Student: The target is an F-box associated domain-containing protein from Caenorhabditis: MVQNGPRLDLKCVYKFTFHKSNARASDWFYITDNVFDNFRYNGKLGPADHLVINPSNHWVTIGNLMNFDFINISVSGSRISFSDLTSFLRQWRVGGSHRLAYLSLEFELDTIFENFDEDLEIVETTEVRKYRVEAEGDDSDYEIQGGYSIQRMDGVKATINCDLRLFLMVVWHA

The starting minibinder is: SAEITEVKSITFDPEKKRWIVELEGIGEDSDGIRWALDIKPIIYVDENGEIVKLKIYIQIAEELPQ

Modelled complex:
């Protein structure tokens, strides 16, 4: 519902800003620019559709990631470790981050990914699958080619690609 | 959590069919640490006036005293 110009009151601004709107619009949260050196955040963010953090610097932890309630998450400059990612995947398998469909973590430094823990039951895959990411401007179709497959206990599958600087996870919601 | 402390501007851009809002706010975590926020919601509407996209830009400006 559109508010006319000078009649957009503070309650409407608050509603749109903090996701109390009943409109079925996509909503995007951008946390940009560097933060001060000792910034910490331990609260929840969301629910919303998209979260973009660029750069994450020191403050985005795996605990933050587990508490972010978004469908699409993009984080740049991450200092999250492979061990942290293993913990995130373990929580995801048992129902954590239930709305997540797309996660992109770009690391600050090159990261060497080794074998995943066997209890995650991750298998290699050569499958090519297409997914869509709503982008600023136009939606874009992308492909994820091969990598790893992981399955949540309710049967939902995800594909993981990782290299030196990027962890990408796409969740295949039926 | 965050609270809006000031509405600095509200502008409608008819060419792009969007409201551009500039706010100041205060964020607080569960440890009670507070910081100043600059919040810029951009609200896109269609030709029927319905909201189709909401973009909220947040800049964490400075830590506030307790």
């Amino acid at each position: 519902m559109v508010q006319n110009g000078p009649r957009l009151d503070l309650k409407c601004v608050y509603k749109f800003t903090f996701h109390k709107s009943n409109a079925r619009a996509s909503d995007w949260f951008y946390i940009t620019d560097n933060v001060f050196d000792n910034f910490r955040y331990n609260g929840k963010l969301g629910p919303a559709d998209h979260l973009v953090i660029n750069p994450s610097n020191h403050w985005v932890t795996i605990g933050n990631l587990m508490n972010f309630d978004f469908i699409n998450i993009s984080v740049s400059g991450s200092r999250i470790s492979f061990s942290d990612l293993t913990s995130f995947l373990r929580q995801w398998r048992v129902g954590g981050s239930h709305r997540l469909a797309y996660l992109s973590l770009e690391f600050e430094l090159d990261t060497i990914f080794e074998n995943f823990d066997e209890d995650l039951e991750i298998v290699e895959t050569t499958e090519v699958r297409k997914y869509r990411v709503e982008a600023e401007g136009d939606d874009s179709d992308y492909e994820i080619q091969g990598g790893y497959s992981i399955q949540r206990m309710d049967g939902v599958k995800a594909t993981i690609n990782c290299d030196l600087r990027l962890f990408l996870m796409v969740v295949w919601h039926a | 959590s965050a609270e809006i402390t000031e509405v600095k501007s509200i502008t409608f851009d008819p060419e792009k069919k969007r409201w551009i809002v500039e706010l100041e706010g205060i964020g607080e975590d569960s440890d009670g640490i507070r910081w100043a926020l600059d919040i810029k919601p951009i609200i896109y509407v269609d030709e029927n006036g319905e909201i189709v996209k909401l973009k909220i830009y947040i800049q964490i400006a400075e830590e506030l005293p307790q």

Tutor: All the structures and binding outcomes we discuss are computed predictions, not measurements.

Student: Would the binder mutation Ser30→Asp make predicted binding worse or better?

Tutor: Better. The loop serine hydrogen-bonds to target Asn42. Aspartate makes a backbone-to-backbone bond there and rests against target Asn42 and Gly43, while binder Asp29 and Asp31 also gain contact with Asn42. The whole loop seems to settle more closely, and Asp30 is carried forward.

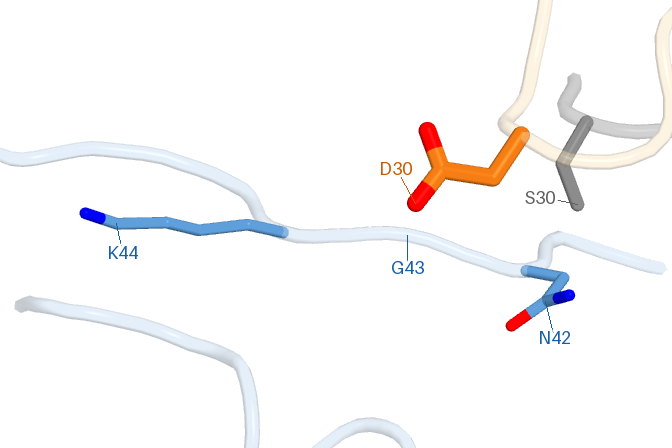
Ser30→Asp beside target Asn42 and Gly43, with the old side chain gray, the new one orange and target residues blue. Dashes in these pictures mark polar contacts in a single prediction; a bond that most other predictions lack is treated as absent in the text.

Student: What does Ile58→Gln do to the binder's computed affinity?

Tutor: It lowers it sharply. In the binder's fourth strand, isoleucine lies against target Phe29 and pairs backbones with target Tyr30. The mutant has no reliably modelled placement, so I can only infer that a polar amide replaces this hydrophobic contact poorly.

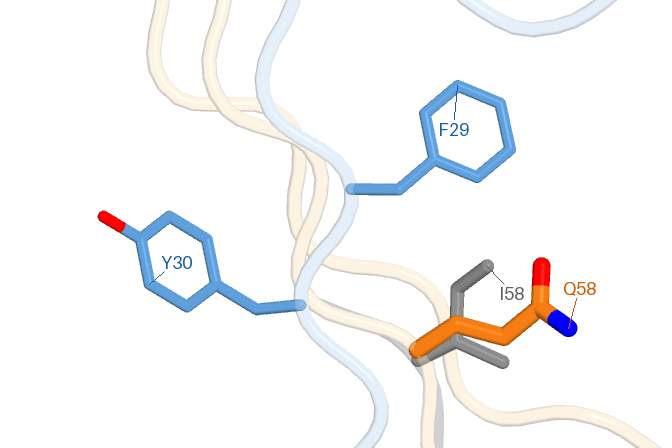
Ile58→Gln with target Phe29 and Tyr30.

Student: With Ile56→Lys, would the binder be expected to hold on more firmly?

Tutor: No, far less firmly. Both residues touch target Thr17 and Phe29 and pair the fourth strand with target Trp28 and Tyr30. Lysine even adds a hydrogen bond to Thr17's backbone, but burying a charge beside Phe29 probably costs much more than that returns.

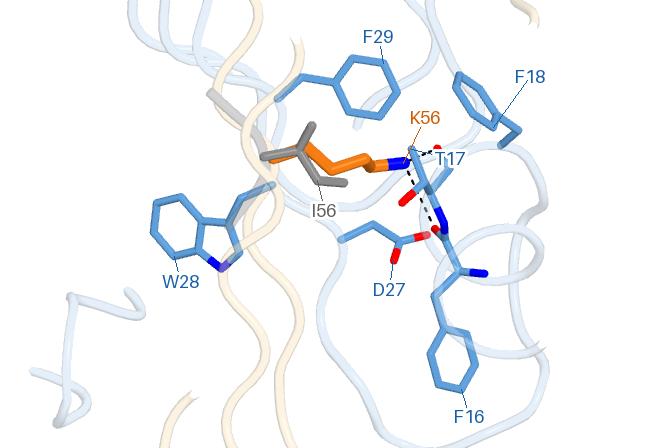
Ile56→Lys among target Thr17, Trp28 and Phe29.

Student: Would Leu54→Arg likely compromise the binder's hold?

Tutor: Unlikely; the hold is predicted to tighten. Leucine, also in the fourth strand, sits against target Phe16 and Asp27. Arginine keeps the backbone pairing with target Ser26 and Trp28, forms a salt bridge with Asp27, and hydrogen-bonds to the backbone of target Phe16, Thr17 and His19. A target helix ends here, and its free carbonyls plausibly suit a positive hydrogen-bond donor. Arg54 is kept.

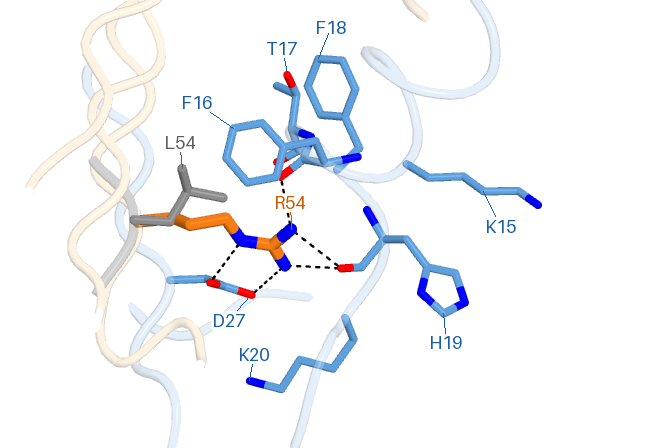
Leu54→Arg with target Phe16, Thr17, His19 and Asp27.

Student: Would Ala2→Lys help or hurt the modelled interaction?

Tutor: Hurt, badly. Alanine in the binder's first strand only grazes target Tyr14, whereas lysine reaches target Phe18. Elsewhere, binder Val7 and Trp19 lose target Val13 and Phe16, and binder Asp29 loses its bond to target Asn42. Those losses may outweigh the gains.

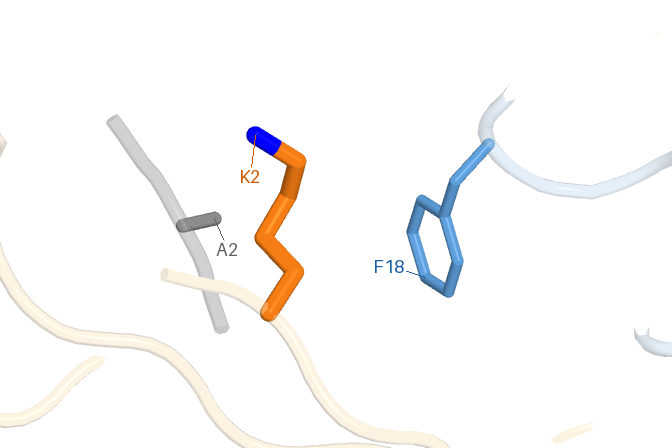
Ala2→Lys beside target Phe18.

Student: Rank Ile43→Leu against the best design so far: which is predicted to bind more strongly?

Tutor: The best design so far, by a wide margin. Isoleucine in the binder's third strand presses on target Phe16, while leucine scarcely reaches it, and binder Trp19 loses it too. Both are hydrophobic, so where the side chain branches seems to matter.

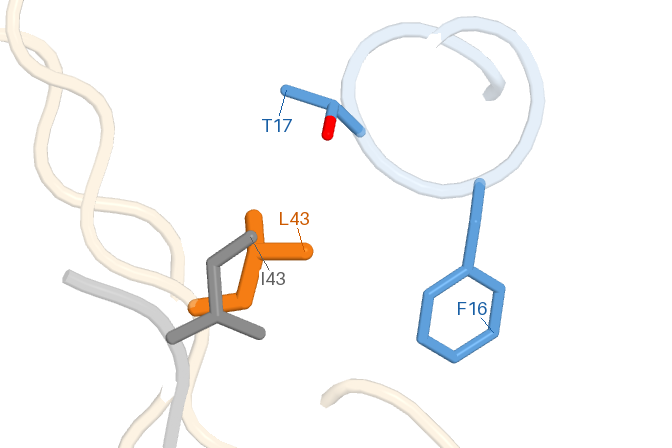
Ile43→Leu near target Phe16 and Thr17.

Student: Hypothetically, would Tyr57→Glu make the binder worse or better?

Tutor: Much worse, in the prediction. This fourth-strand tyrosine lies against target Tyr30. Glutamate gives that up and sits near the like charge of target Glu136, and the binder shifts. Losing the ring is a likely cause, perhaps compounded by repulsion.

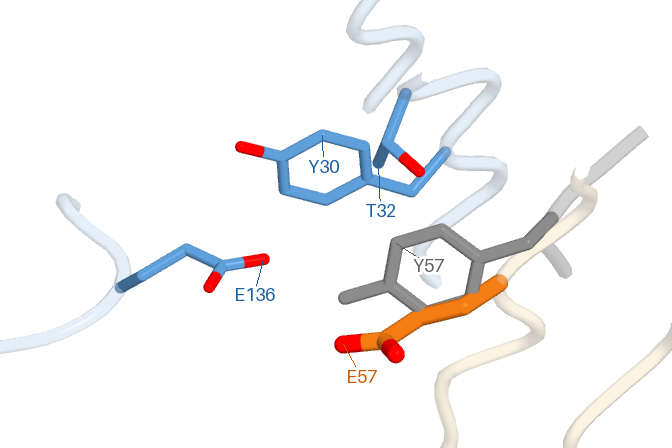
Tyr57→Glu with target Tyr30, Thr32 and Glu136.

Student: What does Val21→Leu do to predicted affinity?

Tutor: Nothing meaningful. Valine in the binder's second strand just brushes target Phe16. The longer leucine makes fuller contact without evident benefit, so valine stays.

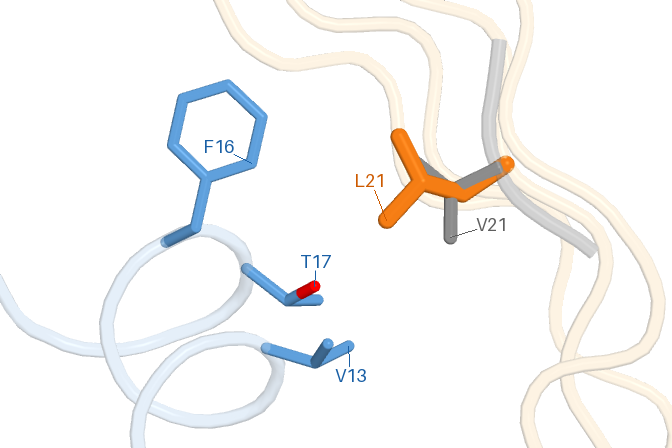
Val21→Leu near target Val13, Phe16 and Thr17.

Student: Would Tyr57→Ile give the binder a firmer modelled grip?

Tutor: No, a far weaker one. Isoleucine hardly meets target Tyr30, and the binder shifts again, losing contacts with target Val13, Tyr14 and Phe16. An uncharged replacement also fails, which suggests that the aromatic ring itself matters.

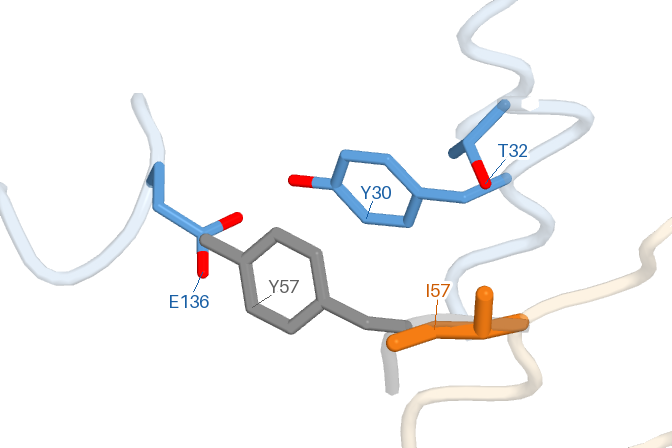
Tyr57→Ile with target Tyr30, Thr32 and Glu136.

Student: Would Ile4→Val likely compromise the hold?

Tutor: Yes, it is predicted to weaken. Isoleucine in the binder's first strand nestles against Tyr14 and Phe18 of the target helix. Valine, one carbon smaller, only skims them and seems too short for the space.

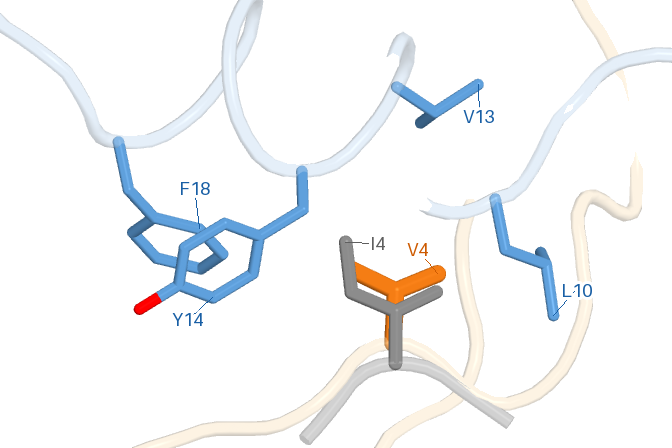
Ile4→Val among target Leu10, Val13, Tyr14 and Phe18.

Student: Would Ile60→Lys help or hurt predicted binding?

Tutor: Hurt, greatly. This fourth-strand isoleucine contacts target Phe39, while lysine makes only glancing contact with target Asp33. Binder Ile58 also loses target Phe29. A charged side chain appears ill suited to this hydrophobic patch.

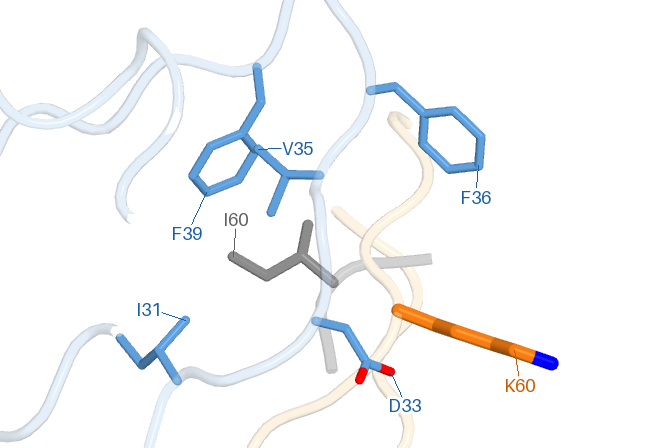
Ile60→Lys near target Asp33, Val35, Phe36 and Phe39.

Student: Which is expected to bind more strongly, the Trp35→Phe mutant or the best design so far?

Tutor: The mutant appears stronger and is carried forward. Tryptophan in the binder's third strand touches target Phe36, Phe39 and Tyr41, and phenylalanine retains Phe39 and Tyr41. The contacts alone don't explain the gain, though the smaller ring may fit more comfortably.

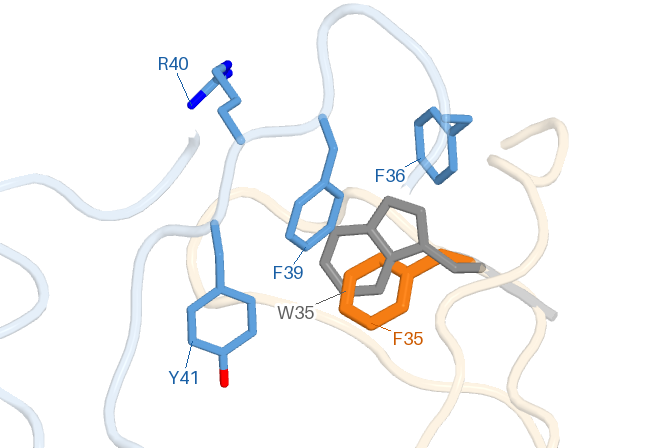
Trp35→Phe among target Phe36, Phe39 and Tyr41.

Student: Would Gln59→His make computed binding worse or better?

Tutor: Neither. Both polar side chains rest against target Asp33 from the binder's fourth strand, apparently doing the same job. Glutamine stays.

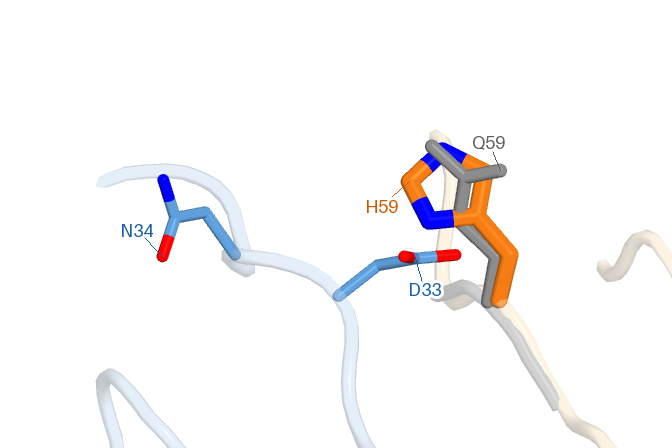
Gln59→His beside target Asp33 and Asn34.

Student: What does Glu63→Gly do to the binder's affinity?

Tutor: Predicted affinity holds steady. Glutamate, late in the fourth strand, leans on target Phe36, and glycine largely gives that up. The contact seems dispensable, but with no gain the mutation is not kept.

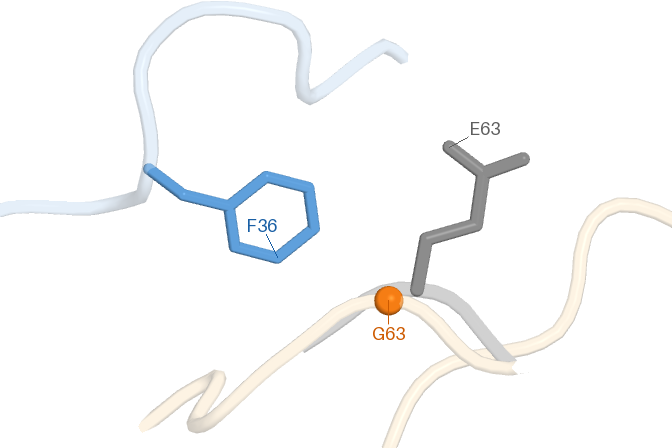
Glu63→Gly beside target Phe36.

Student: With Asp29→Gly, would the binder hold on more firmly?

Tutor: No, less firmly, by prediction. Aspartate at the end of the binder's second strand contacts target Tyr41 and hydrogen-bonds to target Asn42's backbone. Glycine loses both, and the binder shifts against the target helix. Added flexibility may also unsettle the adjoining binder loop.

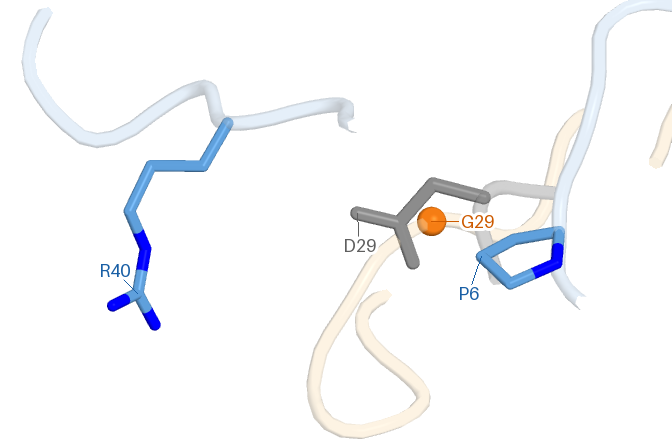
Asp29→Gly near target Pro6 and Arg40, with the old binder overlaid on the new pose.

Student: Would Asp31→Tyr likely compromise the binder's hold?

Tutor: Yes, the predicted loss is large. This loop aspartate forms a salt bridge with target Arg40 and a hydrogen bond with target Asn42. Tyrosine still touches Asn42 but makes neither bond, suggesting that bulk cannot replace the carboxylate.

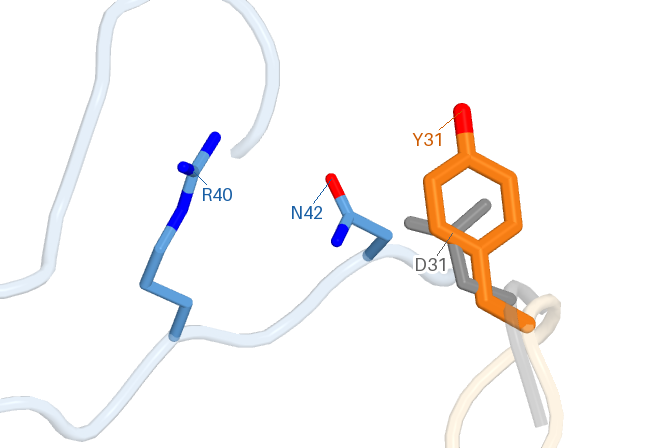
Asp31→Tyr with target Arg40 and Asn42.

Student: Would Ile58→Ala help or hurt the modelled interaction?

Tutor: Hurt, severely. Alanine keeps the backbone bond to target Tyr30 and adds one to target Thr32, but loses isoleucine's contact with target Phe29. Together with the glutamine mutant, this suggests that the position needs hydrophobic bulk as well as strand pairing.

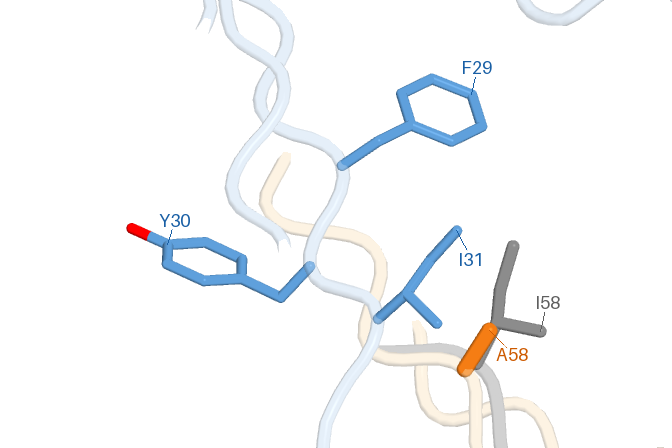
Ile58→Ala with target Phe29, Tyr30 and Ile31.

Student: Which design is best overall?

Tutor: The one combining Ser30→Asp, Leu54→Arg and Trp35→Phe, which is predicted to bind far better than the start: SAEITEVKSITFDPEKKRWIVELEGIGEDDDGIRFALDIKPIIYVDENGEIVKRKIYIQIAEELPQ

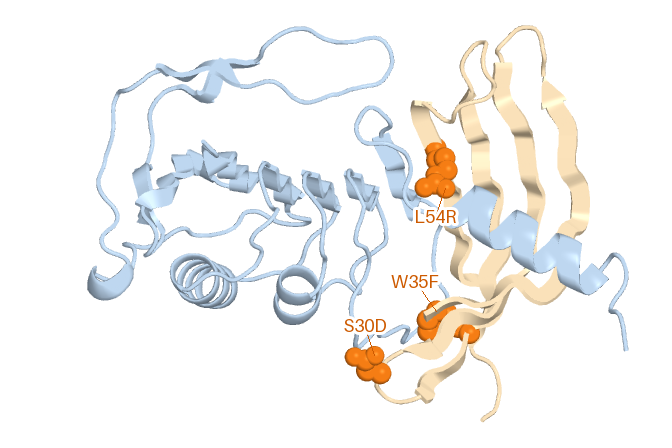
The final complex, with the target pale blue, the binder pale orange and the changed side chains as orange spheres.

Student: So what does this target want from a binder?

Tutor: The predictions favor a binder strand paired with the backbone of target Ser26, Trp28 and Tyr30. Along that strand, they favor Arg54 between target Asp27 and the helix end, hydrophobic Ile56 and Ile58 against target Phe29, aromatic Tyr57 against target Tyr30, and Ile60 against target Phe39.

Around it, they favor binder Ile4 and Ile43 on the target helix, and binder Phe35 against target Phe39 and Tyr41. Aspartates at binder positions 29 to 31 suit the target loop from Arg40 to Gly43.

They disfavor lysine at binder positions 2, 56 and 60, smaller or polar residues at 58, losing the ring at 57, and removing the carboxylates at 29 or 31. Even conservative swaps at binder positions 4 and 43 weaken predicted binding, so shape appears to count alongside hydrophobicity.